The target is a putative isomerase from Acidobacteriaceae, possibly a single domain of the protein.

Target sequence: MTNLEALHVYRRYVETWKPISDAQRKSILSEVFDENVEYLVPEYVGGTSAAIEDMERFQKQYPGAHFDIENVSTHHAVALFKWVLILPEGKVTVKGHDCIRFSPAGKIESLLTFGPASPKS

Starting nanobody (VHH), numbered sequentially along the chain: QVKLEESGGGLVQAGRSLRLSCAASEHFSGAFLVGWFRQAPGKERESVAVIDLRDDETSYADSVKGRFTISRDNAKKTLYLQMNSLKPEDTAVYYCAAFYFGGGWTASWGQGTQVTVSS

The predicted pose of the binder on its target:
């Protein structure tokens, strides 16, 4: 798995966080998610439907915002992406990481989100 | 959830000033960003001015740079927007919001205060 191959799949996934139609979102996710994908983020555990709920909540709470990709690192069938949240006026805000394992077919079979970083207690 | 309540809106002539206040029910513990947003009829909500709570840096929409100033008083749990040299284009409902760390994309929005700028 090369950085370019992993980045291609992840860029398609990131598009699903934009305010696109339900049909477009589902179409992209069927292309990039394994049918048994494990979606693990701090407040959700599930598959494709859990990811869709998370994306829909994002668009309601952060109107006009999107994510960009700051870095990628790959080895074997695993990639670590550094993402950034960007406001409509272009302000870069919080950053986090997605750890992704790819299936033999090159689809996302697990996606683990860390961050945004919490303040220390 | 923090509860936010805006005040200070009203009808004002172009060229005049208004100061908006946003009272919070509690400190912004866990928030990374606070700010003012606005929505004109038939338009999408847009950011106006924000404070990044990690470094206290402010950011402004190009349309308000030099005219608007965001500030806060932590002791009073209050966010302010000083709006000078108001233009009819500034007419909108103004909202304050706080954005929090973690998954689930938690945000708190105020109810909004109307600002109307007449020519």
């Amino acid at each position: 798995m090369t950085n370019l191959e992993a980045l291609h799949v992840y860029r398609r996934y990131v598009e699903t966080w934009k305010p696109i139609s339900d049909a477009q979102r589902k179409s992209i996710l069927s292309e990039v998610f394994d049918e048994n994908v494990e979606y693990l983020v701090p407040e959700y555990v599930g598959g494709t439907s859990a990811a869709i709920e998370d994306m829909e909540r994002f668009q309601k709470q952060y109107p006009g915002a999107h994510f960009d990709i700051e870095n990628v690192s790959t080895h074997h069938a695993v990639a670590l992406f550094k993402w950034v949240l960007i406001l409509p006026e272009g302000k870069v805000t919080v950053k986090g990481h997605d750890c992704i394992r790819f299936s033999p077919a090159g689809k996302i079979e697990s996606l683990l989100t860390f961050g945004p970083a919490s303040p220390k207690s | 959830q923090v509860k936010l309540e805006e005040s200070g809106g009203g009808l004002v002539q172009a060229g005049r000033s208004l100061r908006l206040s946003c009272a919070a029910s509690e400190h912004f513990s866990g928030a990374f960003l606070v700010g003012w947003f606005r929505q004109a009829p038939g338009k999408e909500r847009e950011s106006v001015a924000v404070i990044d709570l990690r470094d206290d840096e402010t950011s402004y929409a190009d349309s308000v740079k030099g005219r608007f100033t965001i500030s806060r008083d932590n002791a009073k749990k209050t966010l302010y927007l000083q709006m000078n040299s108001l233009k009819p284009e500034d007419t909108a409902v103004y909202y304050c919001a706080a954005f929090y760390f973690g998954g689930g994309w938690t945000a708190s929005w105020g109810q909004g205060t109307q600002v109307t700028v007449s020519s």

All structures and binding effects described here are predicted by computation, and none has been measured.

Asp52Gln, in CDR2 of the binder, gives a predicted gain. Aspartate lies against the target's Lys91 and forms a salt bridge with it, whereas the longer, neutral glutamine hydrogen-bonds to the backbone of the target's Thr93. The binder also shifts: its Phe32, Val50 and Leu53 gain contacts with the target's Pro116, Val92 and Pro119, respectively, while its Phe101 leaves Ser118 and its Trp105 loses a hydrogen bond to Asp54. The benefit may therefore owe as much to the new seating as to the new bond. This variant becomes the incumbent, the best design so far and the basis for further mutation.

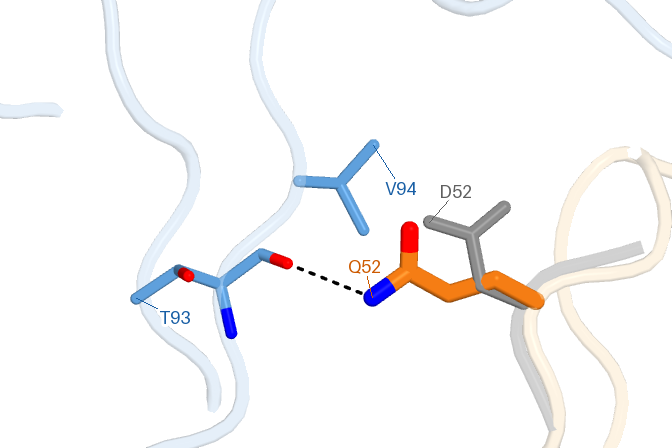
Asp52Gln near the target's Thr93 and Val94, with the old binder laid onto the new pose, the old side chain in gray, the new one in orange and target residues in blue. The close-ups each come from a single predicted structure, whose polar contacts are dashed; the description keeps to bonds found in a majority of the models.

Ser59Leu, also in CDR2, is predicted to be strongly deleterious. The serine only grazes the target's Val92, and with leucine the complex cannot be modelled with confidence. A bulky hydrophobic group may not fit at this edge, although so faint a contact does little to explain the result.

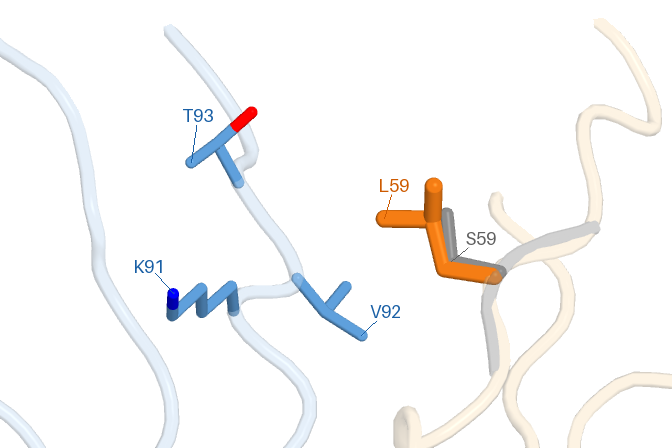
Ser59Leu laid onto the earlier design's pose, with the target's Lys91, Val92 and Thr93.

With Ala31Leu in CDR1, predicted binding is sharply reduced. Alanine brushes the target's Ser118 and Pro119, and the leucine variant has no reliable placement. The larger side chain may crowd this target loop or disturb CDR1 itself; light contact need not mean spare room.

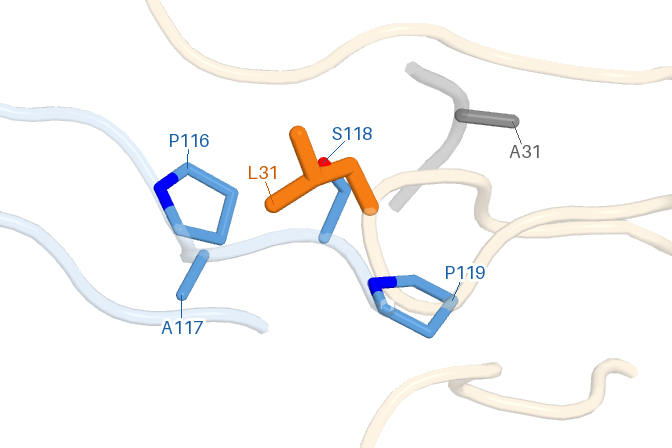
Ala31Leu laid onto the earlier design's pose, with the target's Pro116, Ala117, Ser118 and Pro119.

The neighbouring mutation, Phe32Leu, is predicted to be neutral. Phenylalanine rests on the target's Tyr62, Leu85, Val94 and Pro116, of which leucine keeps Val94 and Pro116. Elsewhere, the binder's Phe101 gains the target's Val41, and a backbone hydrogen bond from its Trp105 to Asp54 appears as one from its Gly104 to Arg57 disappears. A smaller hydrophobic side chain seems adequate here, but the incumbent keeps phenylalanine.

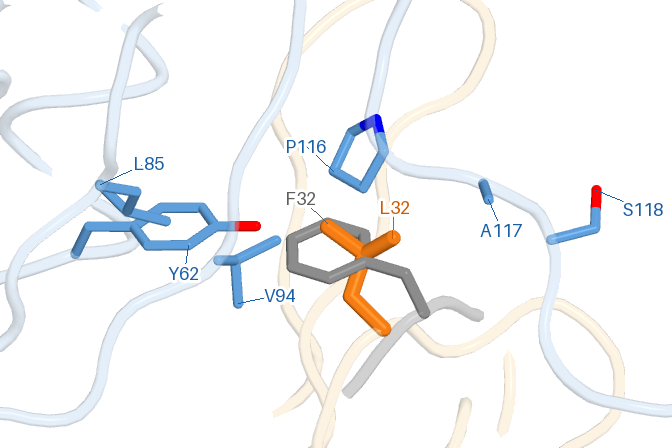
Phe32Leu with the target's Tyr62, Leu85, Val94, Pro116, Ala117 and Ser118.

Trp105Leu, in CDR3, causes a large predicted loss. The tryptophan sits in a mostly aromatic pocket formed by the target's Trp17, Phe58, Tyr62, Phe67, Trp83 and Leu85. Leucine yields no dependable model of the complex, probably because it is too small to fill the space occupied by the broad indole ring, despite being hydrophobic.

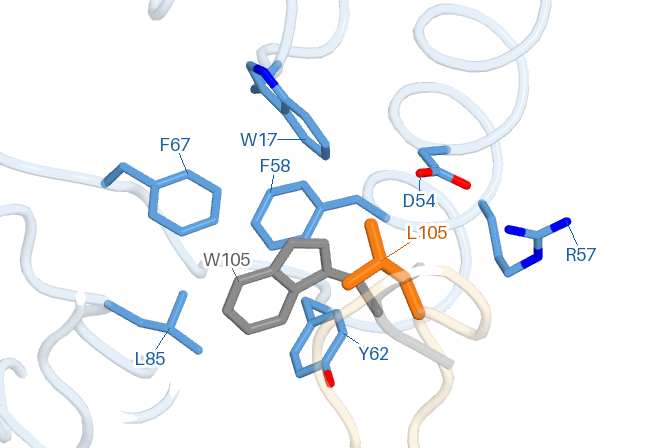
Trp105Leu with the target's Trp17, Asp54, Arg57, Phe58, Tyr62, Phe67 and Leu85.

Val50Ile, in CDR2, leaves predicted binding essentially unchanged. Valine packs against the target's Val92, while isoleucine makes no lasting contact despite its extra carbon, and the binder's Arg54 also loses touch with the target's Ala117. These contacts appear to contribute little. The mutation is not carried forward.

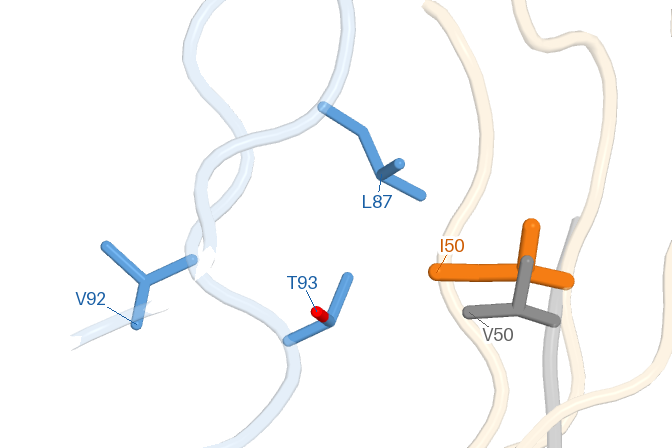
Val50Ile with the target's Leu87, Val92 and Thr93.

For Trp105Tyr, the prediction is a large loss. Tyrosine preserves aromatic character at the pocket lined by the target's Trp17, Phe58 and Trp83, yet no convincing pose emerges. Its single ring covers less area than an indole and would bring a hydroxyl into largely nonpolar surroundings. Together with the leucine result, this suggests that the pocket selects for size and shape.

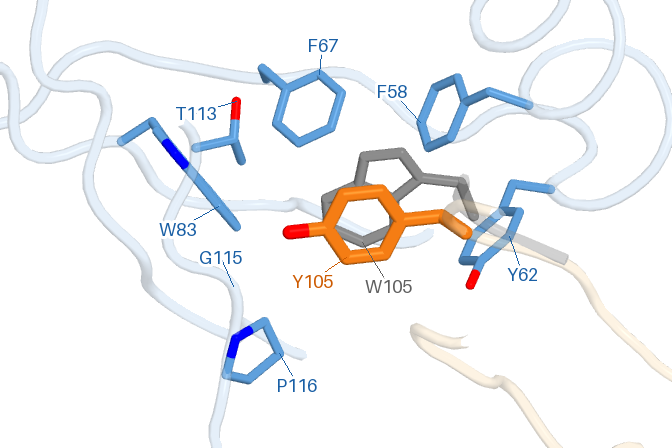
Trp105Tyr laid onto the earlier design's pose, with the target's Phe58, Tyr62, Phe67, Trp83, Thr113, Gly115 and Pro116.

Gly103Val, in CDR3, is predicted to be highly deleterious. The glycine backbone hydrogen-bonds to the target's Glu43 and Arg57, and the valine variant cannot be positioned reliably. Glycine allows close approach and backbone angles that a β-branched residue disfavours, so valine may prevent the loop from taking the shape those bonds require.

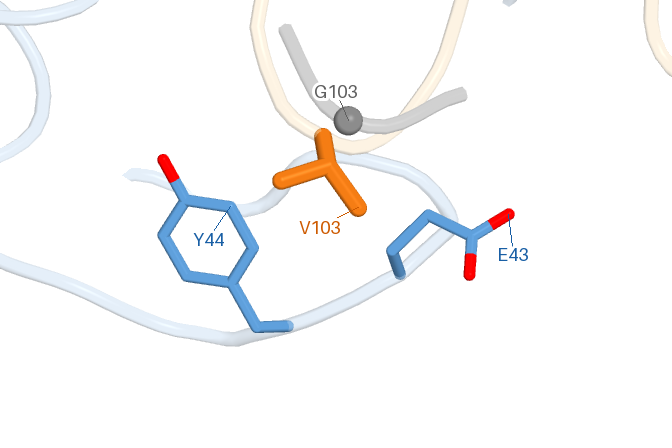
Gly103Val with the target's Glu43 and Tyr44.

Phe32Asn reduces predicted binding. In place of the ring's packing on the target's Tyr62, Leu85, Val94 and Pro116, asparagine only skims Pro116, Ala117 and Ser118. The binder's Phe101 takes up Tyr62, Leu85 and Val94 but gives up its own partners, Pro42 and Thr113, and the binder's Arg54 loses Ala117. Since leucine is tolerated, position 32 seems to need hydrophobic bulk more than aromaticity.

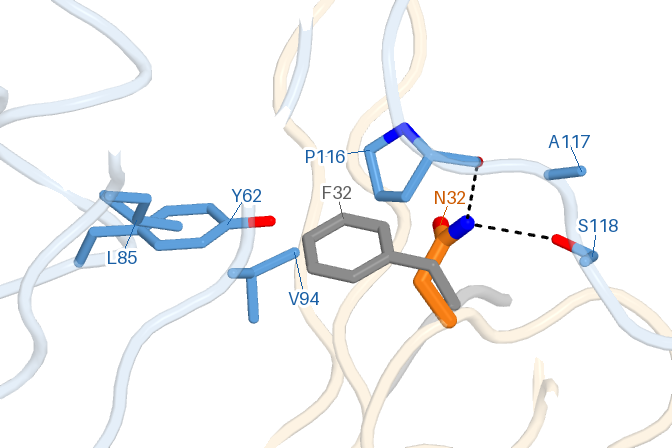
Phe32Asn with the target's Tyr62, Leu85, Val94, Pro116, Ala117 and Ser118.

A large predicted loss follows Phe99Tyr in CDR3. Phenylalanine packs against the target's Tyr62, and adding a single hydroxyl leaves the complex without a trustworthy model. The site may have neither room nor a hydrogen-bonding partner for a polar group at the tip of the ring.

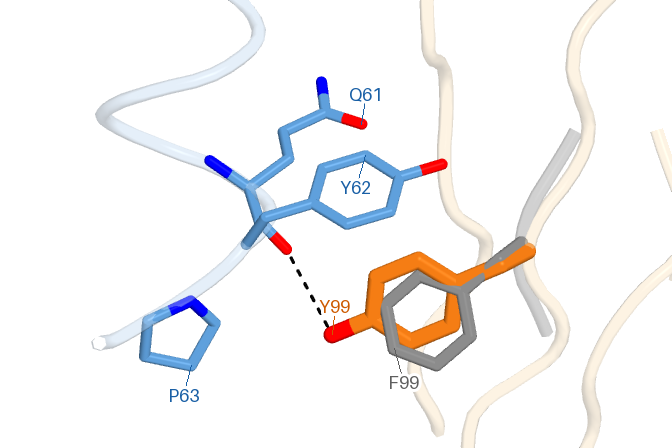
Phe99Tyr with the target's Gln61, Tyr62 and Pro63.

Gly104Lys, in CDR3, is predicted to be deleterious. Lysine retains glycine's backbone hydrogen bond to the target's Arg57 and adds packing on Tyr44 and Arg57. However, the binder's Leu53 and Arg54 lose the target's Pro119 and Ala117, and its Tyr100 loses a backbone bond to Tyr62. Accommodating a side chain here may unsettle the wider interface, and a positive charge beside arginine is unlikely to help.

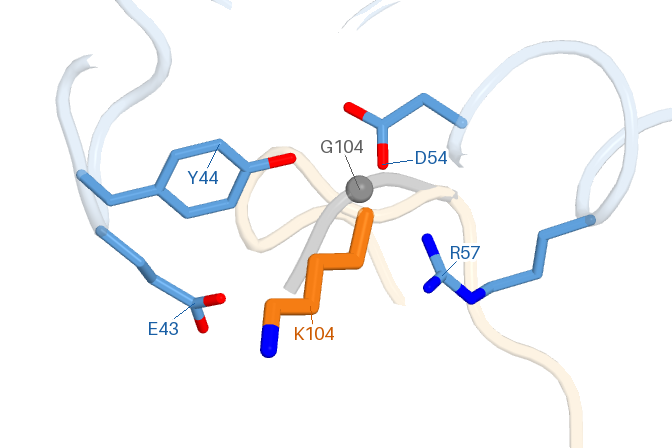
Gly104Lys with the target's Glu43, Tyr44, Asp54 and Arg57.

Predicted binding is reduced by Tyr100Met in CDR3. Tyrosine hydrogen-bonds through its backbone to the target's Tyr62, which methionine scarcely reaches. The binder's Thr106 also loses its packing on the target's Arg57 and its backbone bond to Tyr62, although Phe101 gains the target's Ala117. Because the original bond uses the main chain, the ring probably acts indirectly, by supporting the conformation of CDR3.

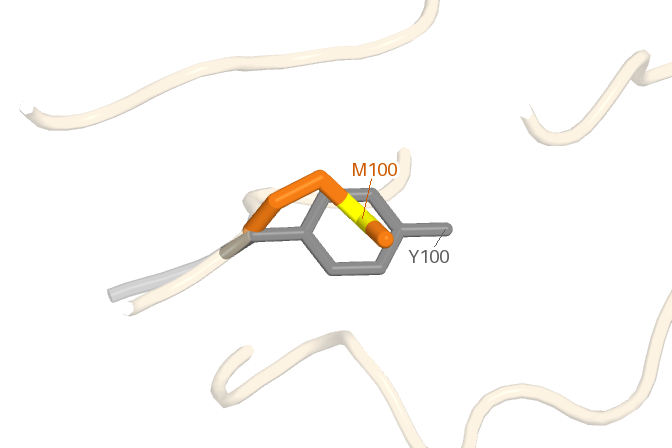
Tyr100Met, with no target residue close enough to be drawn.

Phe101Leu, at the next CDR3 position, is predicted to be strongly deleterious. The ring lies across the target's Pro42, Thr113, Phe114 and Gly115, and no well-supported complex is obtained with leucine. A flat aromatic face may cover this surface in a way that a shorter, branched chain cannot. The same exchange is neutral at position 32, so its cost depends on the surroundings.

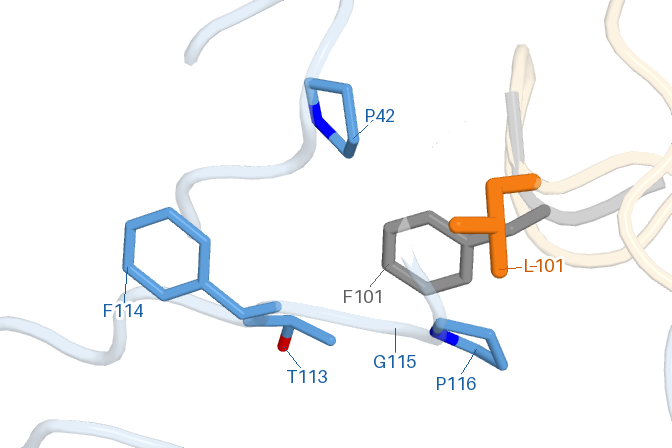
Phe101Leu with the target's Pro42, Thr113, Phe114, Gly115 and Pro116.

Trp105Thr greatly reduces predicted binding. Threonine makes none of tryptophan's pocket contacts, offering only a backbone hydrogen bond to the target's Gln61, and the binder moves. Its Gln52 bonds to the backbone of the target's Lys95 and its Phe101 trades Pro42 for Phe58, while its Leu53 and Arg54 lose Pro119 and Ala117. With leucine, tyrosine and threonine all so costly, the indole appears to anchor the whole pose.

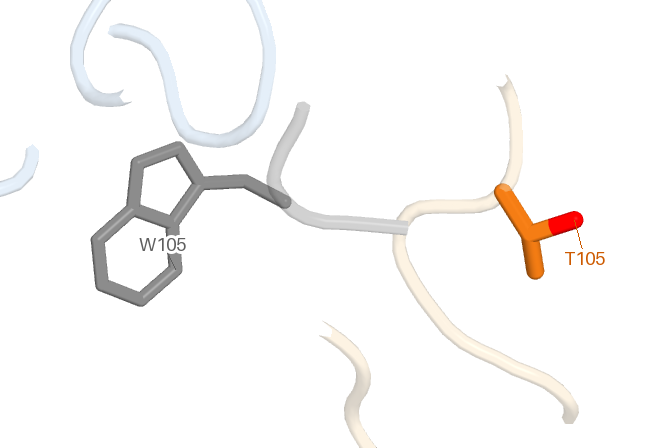
Trp105Thr with the old binder laid onto the new pose and no target residue close enough to be drawn.

Tyr100Gln brings a large predicted loss. Glutamine could in principle make the same backbone bond to the target's Tyr62, but the variant has no credible pose. The contacts alone do not explain this. A structural role for the ring would fit both substitutions, with hydrophobic methionine a less damaging substitute than polar glutamine.

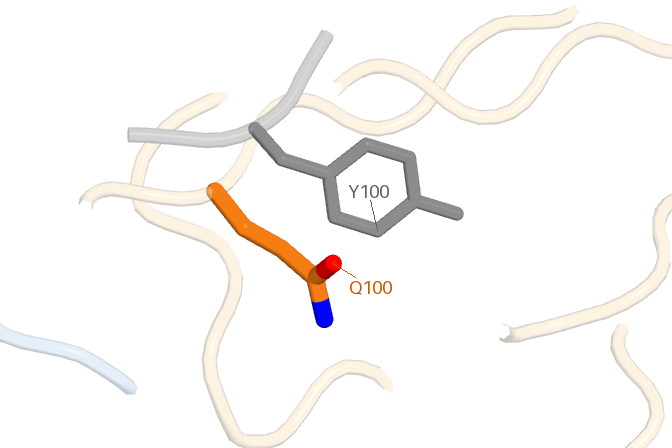
Tyr100Gln, with no target residue close enough to be drawn.

Gly102Arg, in CDR3, produces a large predicted gain. Glycine hardly meets the target's Glu43, whereas arginine packs against it, placing a positive side chain beside an acidic one. The binder's Phe101 gains the target's Val41, and its Trp105 gains backbone hydrogen bonds to Asp54 and Arg57, while its Gly104 loses one to Arg57. Charge complementarity and a better-seated loop plausibly both contribute. The variant, which also carries Asp52Gln, becomes the incumbent.

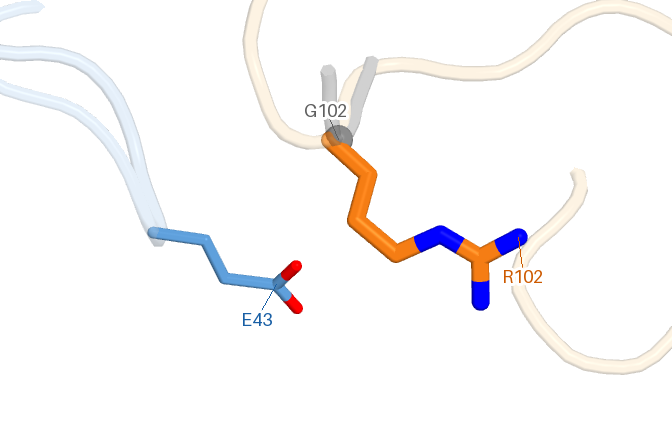
Gly102Arg with the target's Glu43.

Ser29Asp, in CDR1, is predicted to be neutral. Neither serine nor aspartate makes a persistent contact with the target, so the added negative charge presumably has little to attract or repel. The incumbent retains serine.

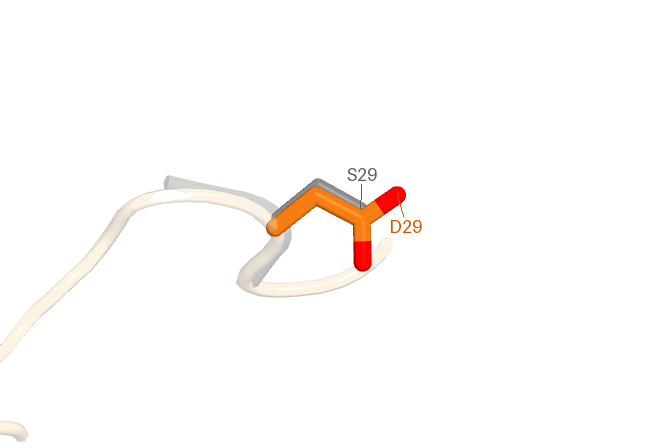
Ser29Asp, with no target residue close enough to be drawn.

With Phe99Met, predicted binding is improved. Methionine preserves phenylalanine's packing on the target's Tyr62 and also reaches Leu87. In addition, the binder's Lys65 no longer lies close to the like charge of the target's Lys91. A flexible, nonpolar chain may fit here better than a rigid ring, consistent with the earlier predicted loss for the larger, more polar tyrosine. The mutation joins Asp52Gln and Gly102Arg in the new incumbent.

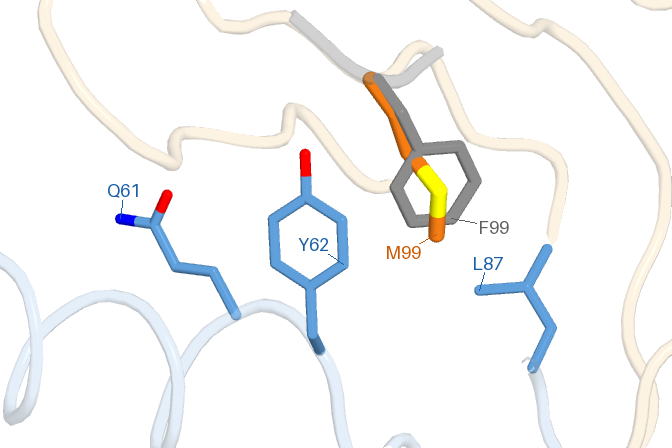
Phe99Met with the target's Gln61, Tyr62 and Leu87.

Gly104Asn is predicted to be severely deleterious. In this incumbent, glycine lightly touches the target's Val41, Tyr44, Asp54 and Arg57. Asparagine packs on Arg57, but the binder's Arg102 loses both its packing and its main-chain hydrogen bond with the target's Glu43, and its Trp105 loses the backbone bond to Asp54. As with lysine, a local contact comes at the expense of others, suggesting that the loop fits best with no side chain here.

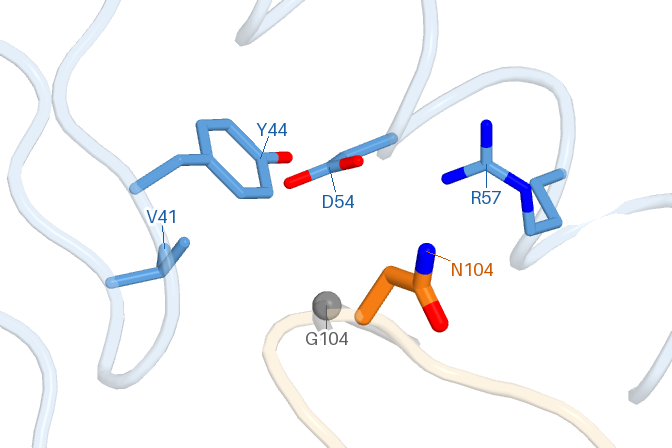
Gly104Asn with the target's Val41, Tyr44, Asp54 and Arg57.

The best design overall carries Asp52Gln, Phe99Met and Gly102Arg. It shows a large predicted gain over the starting nanobody, and its interface is modelled with confidence.

Final sequence: QVKLEESGGGLVQAGRSLRLSCAASEHFSGAFLVGWFRQAPGKERESVAVIQLRDDETSYADSVKGRFTISRDNAKKTLYLQMNSLKPEDTAVYYCAAMYFRGGWTASWGQGTQVTVSS

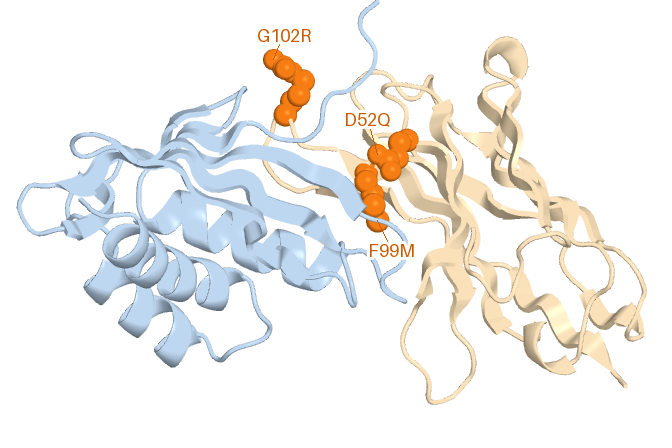
The whole final complex, with the target in pale blue, the binder in pale orange and the side chains that differ from the start as orange spheres.

Against this target, the predictions favour an interface carried mainly by CDR3. They call for tryptophan at binder position 105 to fill the target's aromatic pocket, and phenylalanine at 101 to cover the surface around the target's Pro42 and Thr113. Arginine is favoured at 102, where in the final model it forms a salt bridge and a main-chain hydrogen bond with the target's Glu43. Position 99 does best with flexible, nonpolar methionine against the target's Tyr62 and Leu87. Tyrosine at 100 and glycines at 103 and 104 are best retained, probably because they shape the loop for its backbone hydrogen bonds.

Outside CDR3, the predictions favour a hydrophobic residue at binder position 32, either phenylalanine or leucine, against the target's Val94 and Pro116. At 52 they prefer glutamine, bonded to the backbone of the target's Thr93, over the salt-bridging aspartate, while positions 29 and 50 tolerate the modest changes tried. The changes they disfavour are smaller side chains at 101 and 105, replacement of the ring at 100, polar groups at 32 and 99, and added bulk at 31, 59, 103 and 104.